Designing a minibinder for NAD(P)H-hydrate epimerase

The target is NAD(P)H-hydrate epimerase from Alkalibacterium.

Target sequence: MIDGLSSQTIKAIDTFTIDTIGIPSMVLMERAALAVVEKILADETDELKSYGIVCGTGNNGADGLAIGRLLVQTGKTVTLYVVGDTQRASKEFKQQLKIVKNLNLDIKTFDTVATEFEGDVVIDALFGIGLDRNVEGSYRLAITSINASKGKIIALDVPSGLSANTGQVLGIAVEAEETYTIGFMKKGFGHKGAKSYTGTVTVLDIGYPAPHFFEDIIKKEQTNGESL

Starting binder sequence: MEFERDGLRVRVEVTRRGERVKVVARAVDEEGNQRLYAFFIPLENLDSLERAVERLEGQGLDEFEREILLEILRMVLAQAEEIRAQ

In silico complex, binder last:
């Protein structure tokens, strides 16, 4: 497995794609959601008909909401679980939440203690590359509940609680059976212990520009990373 | 599987997932408060308590939680032959 990119470099490529190339954030998000659903359907057996999707209020959760919408459109039963304060959510999350509400998808708020996430598959969409502190509080409870789920656990982008940069657990982490990582392999997935949390990693292409457009970003960040 | 310790009734469910075992334990105290524990143990680590505990180290557990988790692990290890045969 080839060494991946740091979260800082991935953010820089994402920002360059949106601000300089001009592909809107919501377009990249829709392409990410489509790629995830395509992968799910390609791997599907007839027994996998229901999905629980556990969404934080950042962009990983926004991707989760979009995935849920698309899965419903293919005939799957989907329950969306929202963890965290929607008033403090990202712009993209708020837009996706409005969409799923307008389409009357099944949405539940995670309350702390007895929530069991239901589904033949449970998708972890709590945190992606943005996690930089130990997981505490209601998010710790949500991760425990994901790990307790009877369904197959799939992590979106990064198993929540695992550092994308170091592969170390930040308090607690989802122990996924598969990880569908968006756009690029993560540097932390090369850490020896990371496979226990990521399971099988699949890198999904979501339509970032050809690498020559951002070679300088990769080169500059790798040089800076070596000093650390 | 179940045990009681210090006023907690703990129910443990163990499921083989390929080369790992999922352990889910639900504990209820005398007041009805619930605690949930969930983690995976590689099958290769089911040969001793020390190897099974490796996955839980560094998790910031207080003494009470550690004792509960150790008892859960002892129950899982007691069933290791049956679990491996699944």
């Amino acid at each position: 497995m080839i060494d991946g990119l740091s979260s800082q470099t991935i953010k820089a490529i994402d920002t360059f794609t949106i601000d300089t190339i001009g592909i809107p954030s919501m377009v990249l998000m829709e392409r990410a959601a489509l790629a995830v659903v395509e992968k799910i359907l390609a791997d599907e057996t007839d027994e996998l008909k229901s999905y629980g999707i556990v969404c934080g209020t950042g962009n990983n959760g926004a991707d989760g909401l979009a995935i849920g919408r698309l899965l419903v459109q293919t005939g799957k039963t989907v329950t969306l679980y929202v963890v965290g304060d929607t008033q403090r959510a990202s712009k993209e999350f708020k837009q996706q939440l409005k969409i799923v509400k307008n389409l009357n998808l099944d949405i539940k708020t995670f309350d702390t203690v007895a929530t069991e996430f239901e589904g033949d598959v449970v998708i972890d969409a709590l945190f992606g590359i943005g996690l930089d502190r130990n997981v505490e509080g209601s998010y710790r409870l949500a991760i425990t509940s994901i790990n307790a789920s009877k369904g197959k656990i799939i992590a979106l982008d990064v198993p929540s609680g695992l550092s994308a940069n170091t592969g170390q657990v930040l308090g607690i982490a989802v122990e996924a059976e598969e990880t569908y990582t968006i756009g690029f392999m993560k540097k932390g997935f090369g850490h020896k212990g990371a496979k226990s949390y990521t399971g099988t990693v699949t890198v999904l292409d979501i339509g970032y520009p050809a690498p020559h457009f951002f070679e300088d970003i990769i080169k500059k960040e790798q040089t800076n990373g070596e000093s650390l | 599987m179940e045990f009681e310790r210090d006023g907690l009734r703990v129910r443990v469910e163990v499921t083989r997932r390929g080369e790992r075992v999922k352990v889910v334990a639900r504990a209820v105290d005398e007041e009805g408060n619930q605690r949930l524990y969930a983690f995976f143990i590689p099958l290769e680590n089911l040969d001793s308590l020390e190897r099974a505990v490796e996955r839980l180290e560094g998790q910031g557990l207080d003494e009470f939680e550690r004792e509960i988790l150790l008892e859960i692990l002892r129950m899982v290890l007691a069933q290791a032959e049956e679990i491996r045969a699944q």

All structures and outcomes here are computed predictions, plausible but untested by experiment.

1. What happens when the starting binder, our first template, receives the replacements G60L in a loop and L73I in helix 2? Neither original residue keeps a steady contact with the target.

Result: The variant is expected to be a stronger binder and becomes the template. L60 rests against target N134 and G171, and its backbone hydrogen-bonds to target R140 and G171. I73 makes no lasting contact, so the loop is the likelier source of the gain, though neither replacement is tested alone.

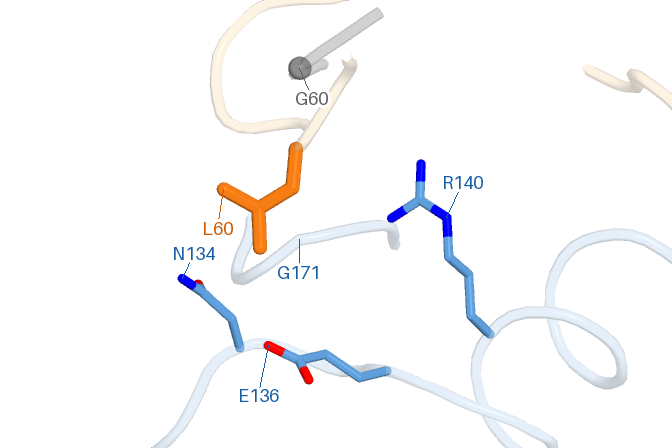
G60L beside target N134, E136, R140 and G171, with the old residue gray, the new one orange and the target's residues blue. Dashes in these pictures mark polar contacts in a single prediction; the discussion ignores those that don't recur across predictions.

2. Binder K22, on strand 3, lies against target A148 and hydrogen-bonds to the backbone of target S149. What does the shorter, neutral side chain of K22N do?

Result: A stronger binder is expected, and N22 joins the template. It bonds to the backbone of target N147, while binder R17 and R20 take up new backbone partners, target S149 and E175. The short amide probably suits the close approach to the end of this target helix.

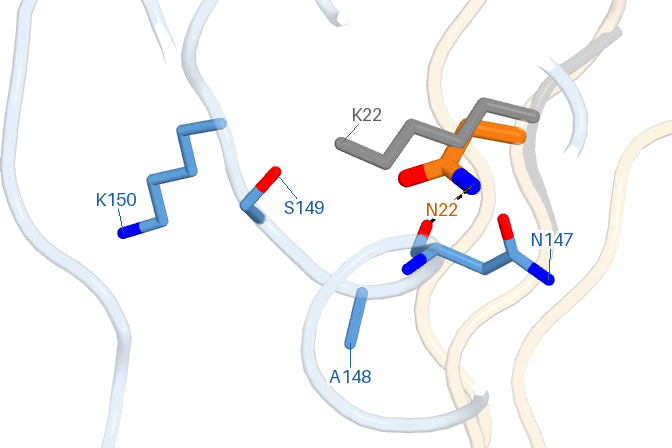
K22N near target N147, A148, S149 and K150.

3. Can strand 4 exchange one set of hydrophobic residues for another through L36F, F39L and F40I? Binder L36 touches target V113, T144, S145 and A148, while F39 only grazes the target. Binder F40 lies against target N147, I153 and E175, and its backbone bonds to E175.

Result: This variant is expected to be a much weaker binder, so the template stays. It has no reliable placement on the target. Crowding at 36 or loss of the flat ring at 40 could be responsible.

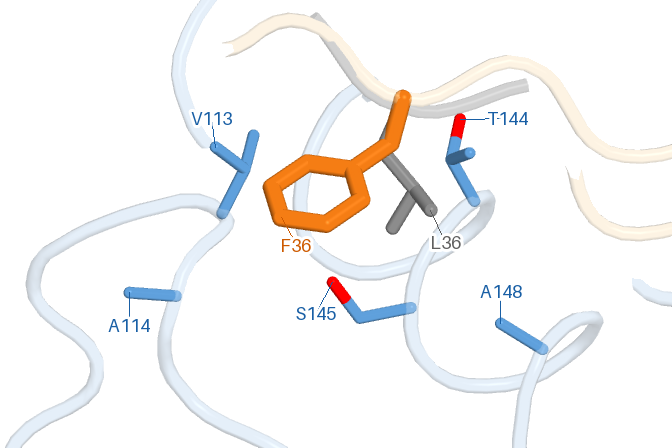
L36F overlaid on the template's pose, with target V113, T144, S145 and A148.

4. How does the binder respond to N22L, A38N and L60E together? Its N22 bonds to target N147, its A38 on strand 4 nestles against target T144, N147 and A148, and its L60 side chain now meets target N134 and E136.

Result: We expect a far weaker binder and keep the template. No dependable complex emerges. Each replacement is suspect: leucine cannot make the amide's hydrogen bond, asparagine may overfill alanine's space, and glutamate may repel target E136.

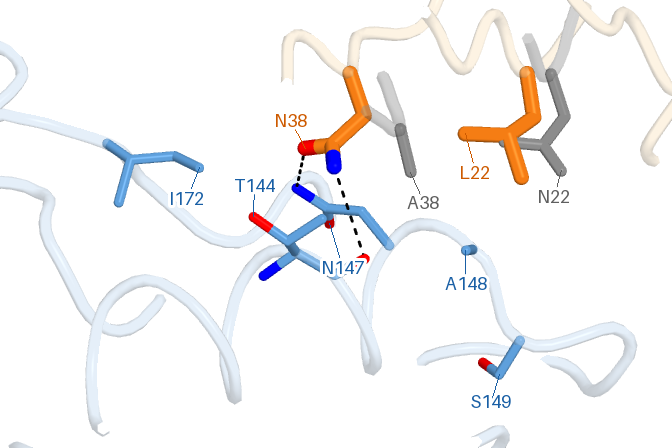
A38N and N22L among target T144, N147, A148, S149 and I172.

5. Binder L61, in the loop, only brushes target R140. What follows if L61P stiffens the backbone there?

Result: Predicted binding is about the same, and the template is retained. P61 has no steady contact, and binder G58 and L60 lose their backbone hydrogen bonds to the target. Either those bonds contribute little or new contacts compensate, such as binder Q59 against target V169.

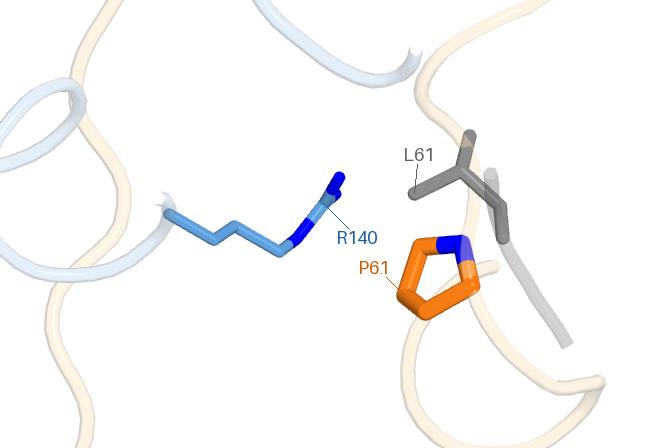
L61P next to target R140.

6. What about a large aromatic at 22 and different branching at 60, through N22Y and L60I? In the template, N22 bonds to target N147, while L60 touches target N134 and E136 and bonds through its backbone to target R140 and G171.

Result: The pair is expected to give a much weaker binder and is dropped. Neither new residue holds a contact, and binder R17 and R20 lose hydrogen bonds to the target backbone. Tyrosine may be too large, or isoleucine's branch near the backbone may disturb the loop.

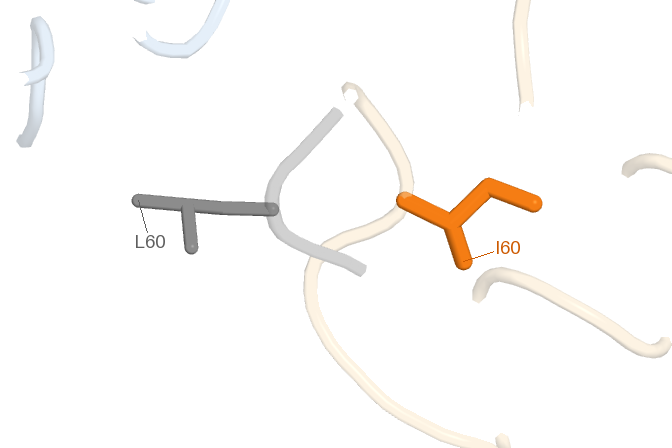
L60I, with the template overlaid on the variant's pose.

7. Where do F40P, G58P and L61M lead? Binder F40 covers target N147, I153 and E175. Binder G58, in helix 1, shares a backbone hydrogen bond with target G171, and binder L61 skims target R140.

Result: A far weaker binder is expected, leaving the template in place. The model finds no convincing bound arrangement. Proline lacks a backbone NH and fits poorly within strands and helices, so either proline could distort the binding surface, and the ring at 40 is lost as well.

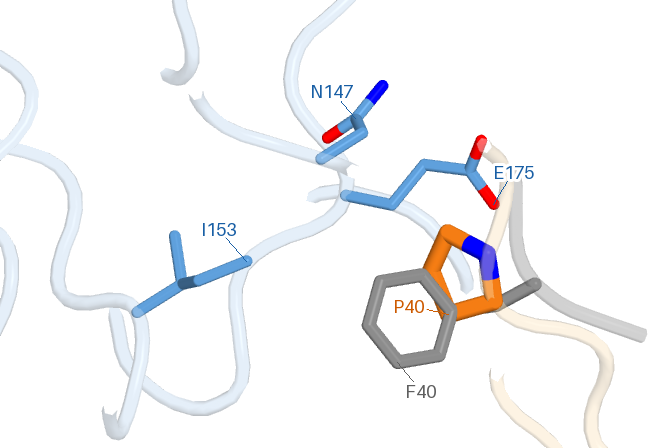
F40P overlaid on the template's pose, with target N147, I153 and E175.

8. Binder I68, in helix 2, has no regular partner on the target. Does trimming one carbon with I68V matter?

Result: The variant is expected to bind about as well as the template, which we keep. V68 likewise makes no steady contact, and the helix probably accommodates such a small difference.

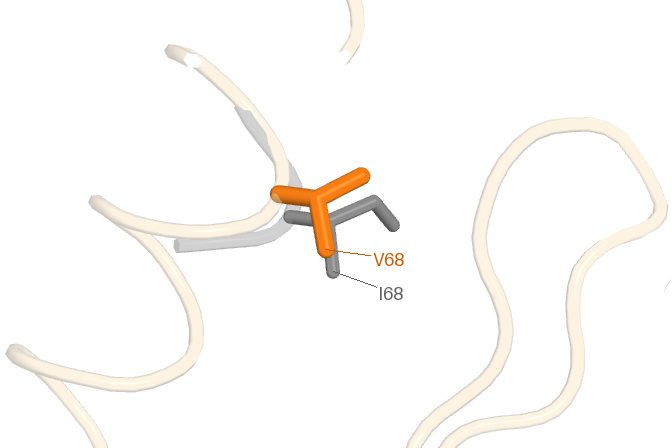
Close-up of I68V in the binder.

9. On strand 2, binder R17 forms a salt bridge with target E177 and hydrogen-bonds to the backbone of target S149 and G151. What is the effect of R17L alone?

Result: This single replacement is expected to make a much weaker binder, so R17 stays. The variant cannot be placed on the target with confidence. Leucine has neither a charge nor side-chain hydrogen-bond donors, which suggests that arginine's long polar reach anchors this part of the interface.

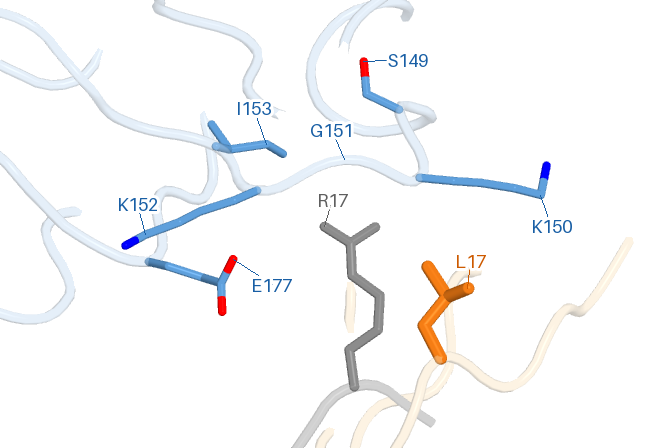
R17L near target S149, K150, G151 and E177.

10. What comes of Q34P on strand 4, L56Q in helix 1 and L70V in helix 2? Binder Q34 makes only glancing contact with target V113, and neither leucine steadily touches the target.

Result: The variant is expected to be a stronger binder, and all three replacements enter the template. P34 sits against target V113 and A114, while Q56 and V70 make no lasting contact. Binder E13 and E65 gain salt bridges to target K150 and R140, respectively, and binder Q59 bonds to target Y197, although binder G58 loses its bond to target G171. Proline's ring plausibly suits the small nonpolar patch, but the credit belongs to the set.

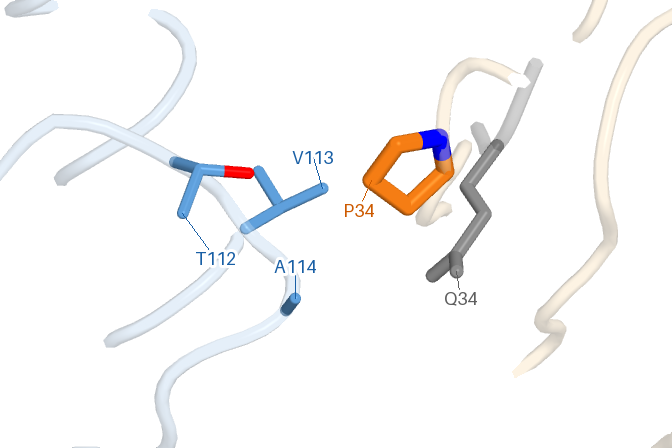
Q34P beside target T112, V113 and A114.

11. How does the binder fare when R17I, R26E and R35P remove three arginines? Its R17 engages target S149, G151 and E177. Its R26, on strand 3, pairs with target E116 and bonds to the backbone of target V113, which binder R35 on strand 4 just reaches.

Result: It is expected to be a far weaker binder, and the template stands. No trustworthy bound structure appears. Losing R17 may be enough, as variant 9 suggests, though E26 could also repel target E116 and P35 could disrupt its strand.

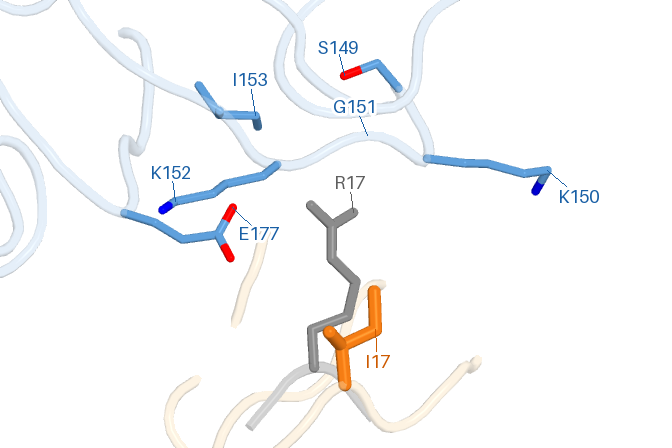
R17I overlaid on the template's pose, with target S149, G151 and E177.

12. What should we expect from A38D, F40G and L61Q? Binder A38 fits against target N147 and A148, with its backbone bonded to target T144. Binder F40 still covers target N147, I153 and E175, and binder L61 lightly touches target R140.

Result: The prediction is a much weaker binder with no well-defined position on the target, so nothing is carried forward. Aspartate probably pushes a charge into a tight space, while glycine removes the aromatic surface and may loosen the strand.

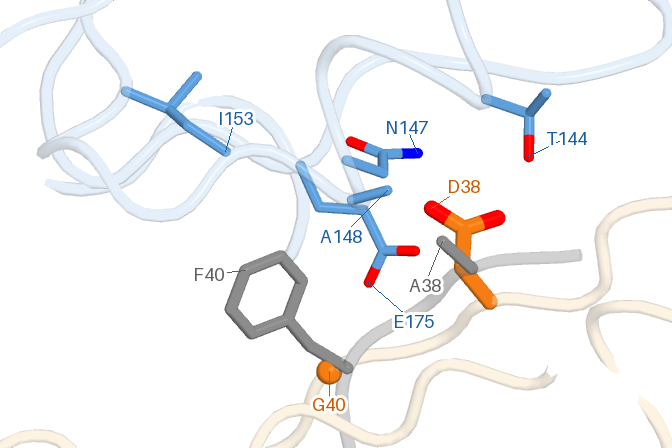
A38D and F40G overlaid on the template's pose, with target T144, N147, A148, I153 and E175.

13. What if F40W enlarges the ring that meets target N147, I153 and E175, while E65Y replaces the helix 2 glutamate paired with target R140?

Result: We expect a much weaker binder and set it aside. W40 still touches target I153 and E175 and adds a hydrogen bond to the backbone of target N147. However, the salt bridge at 65 disappears, along with binder R17's bonds to the target backbone and binder Q59's bond to target Y197. The lost charge pair, a shift forced by the larger ring, or both may be to blame.

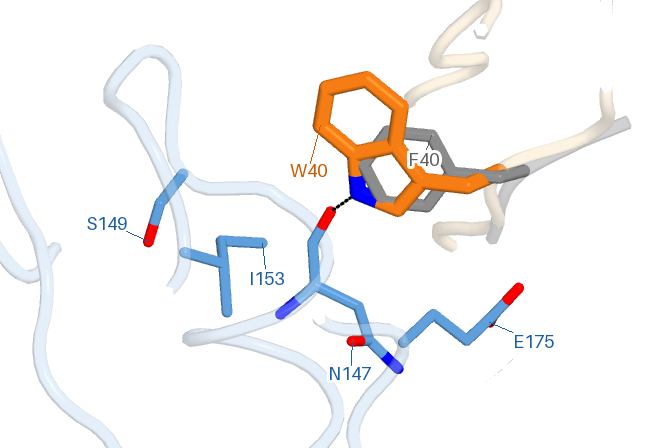
F40W among target N147, S149, I153 and E175.

14. Binder P34 rests on target V113 and A114, while binder loop residues L61 and D62 scarcely meet target R140. How do P34R, L61P and D62S change things?

Result: A far weaker binder is expected, and the template is unchanged. R34 only grazes target V113, P61 brushes target R140, and S62 has no steady contact. Binder E13 loses its salt bridge, and binder L36 and F40 lose some packing. Since L61P made little difference on an earlier template, suspicion leans toward the other two replacements or the combination.

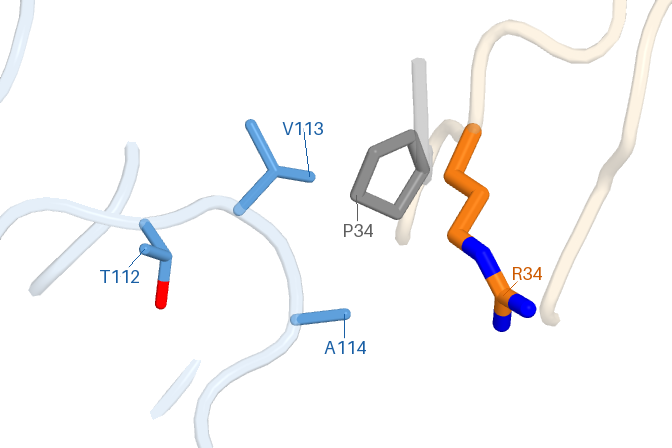
P34R beside target T112, V113 and A114.

15. What do E13P on strand 2 and R35Q on strand 4 bring? Binder E13 forms a salt bridge with target K150, and binder R35 has marginal contact with target V113.

Result: The variant is expected to be a much weaker binder and is not kept. Neither new residue holds onto the target, binder L36 loses target V113 and A148, and binder R20 loses its bond to target E175. Earlier templates managed without the E13 salt bridge, so distortion of the sheet by proline may matter more than the lost charge.

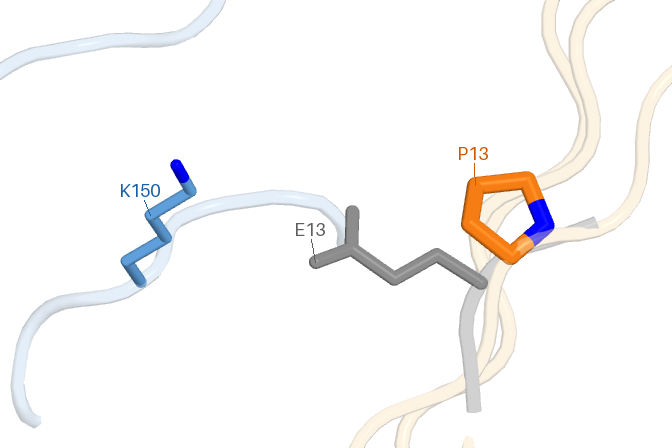
E13P near target K150.

The best design is variant 10, which carries K22N, Q34P, L56Q, G60L, L70V and L73I and is expected to be a much stronger binder than the starting design.

Final binder sequence: MEFERDGLRVRVEVTRRGERVNVVARAVDEEGNPRLYAFFIPLENLDSLERAVERQEGQLLDEFEREILVEIIRMVLAQAEEIRAQ

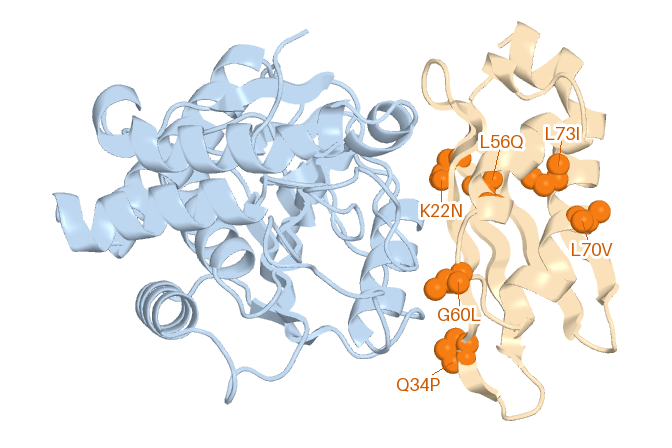
The final complex, with the target pale blue, the binder pale orange and side chains that differ from the start as orange spheres.

What, then, does this target want? The predictions favor a nonpolar strand laid across target V113, the helix around A148, and I153: proline at binder position 34, leucine at 36, a small alanine at 38 and phenylalanine at 40. They also favor leucine at 60, reaching target N134 and G171. These preferences are inferred from contacts and grouped replacements.

The clearest evidence, from single replacements, favors arginine at binder position 17, for target E177 and the nearby backbone, and asparagine at 22, for the backbone of target N147. Around them, binder E13, R26, R55 and E65 complement the charges of target K150, E116, E175 and R140, respectively. The predictions argue against a hydrophobic residue at 17 and, less directly, against large hydrophobic residues at 22, larger polar residues at 38, replacing F40 or L60, and proline at 13, 35 or 58.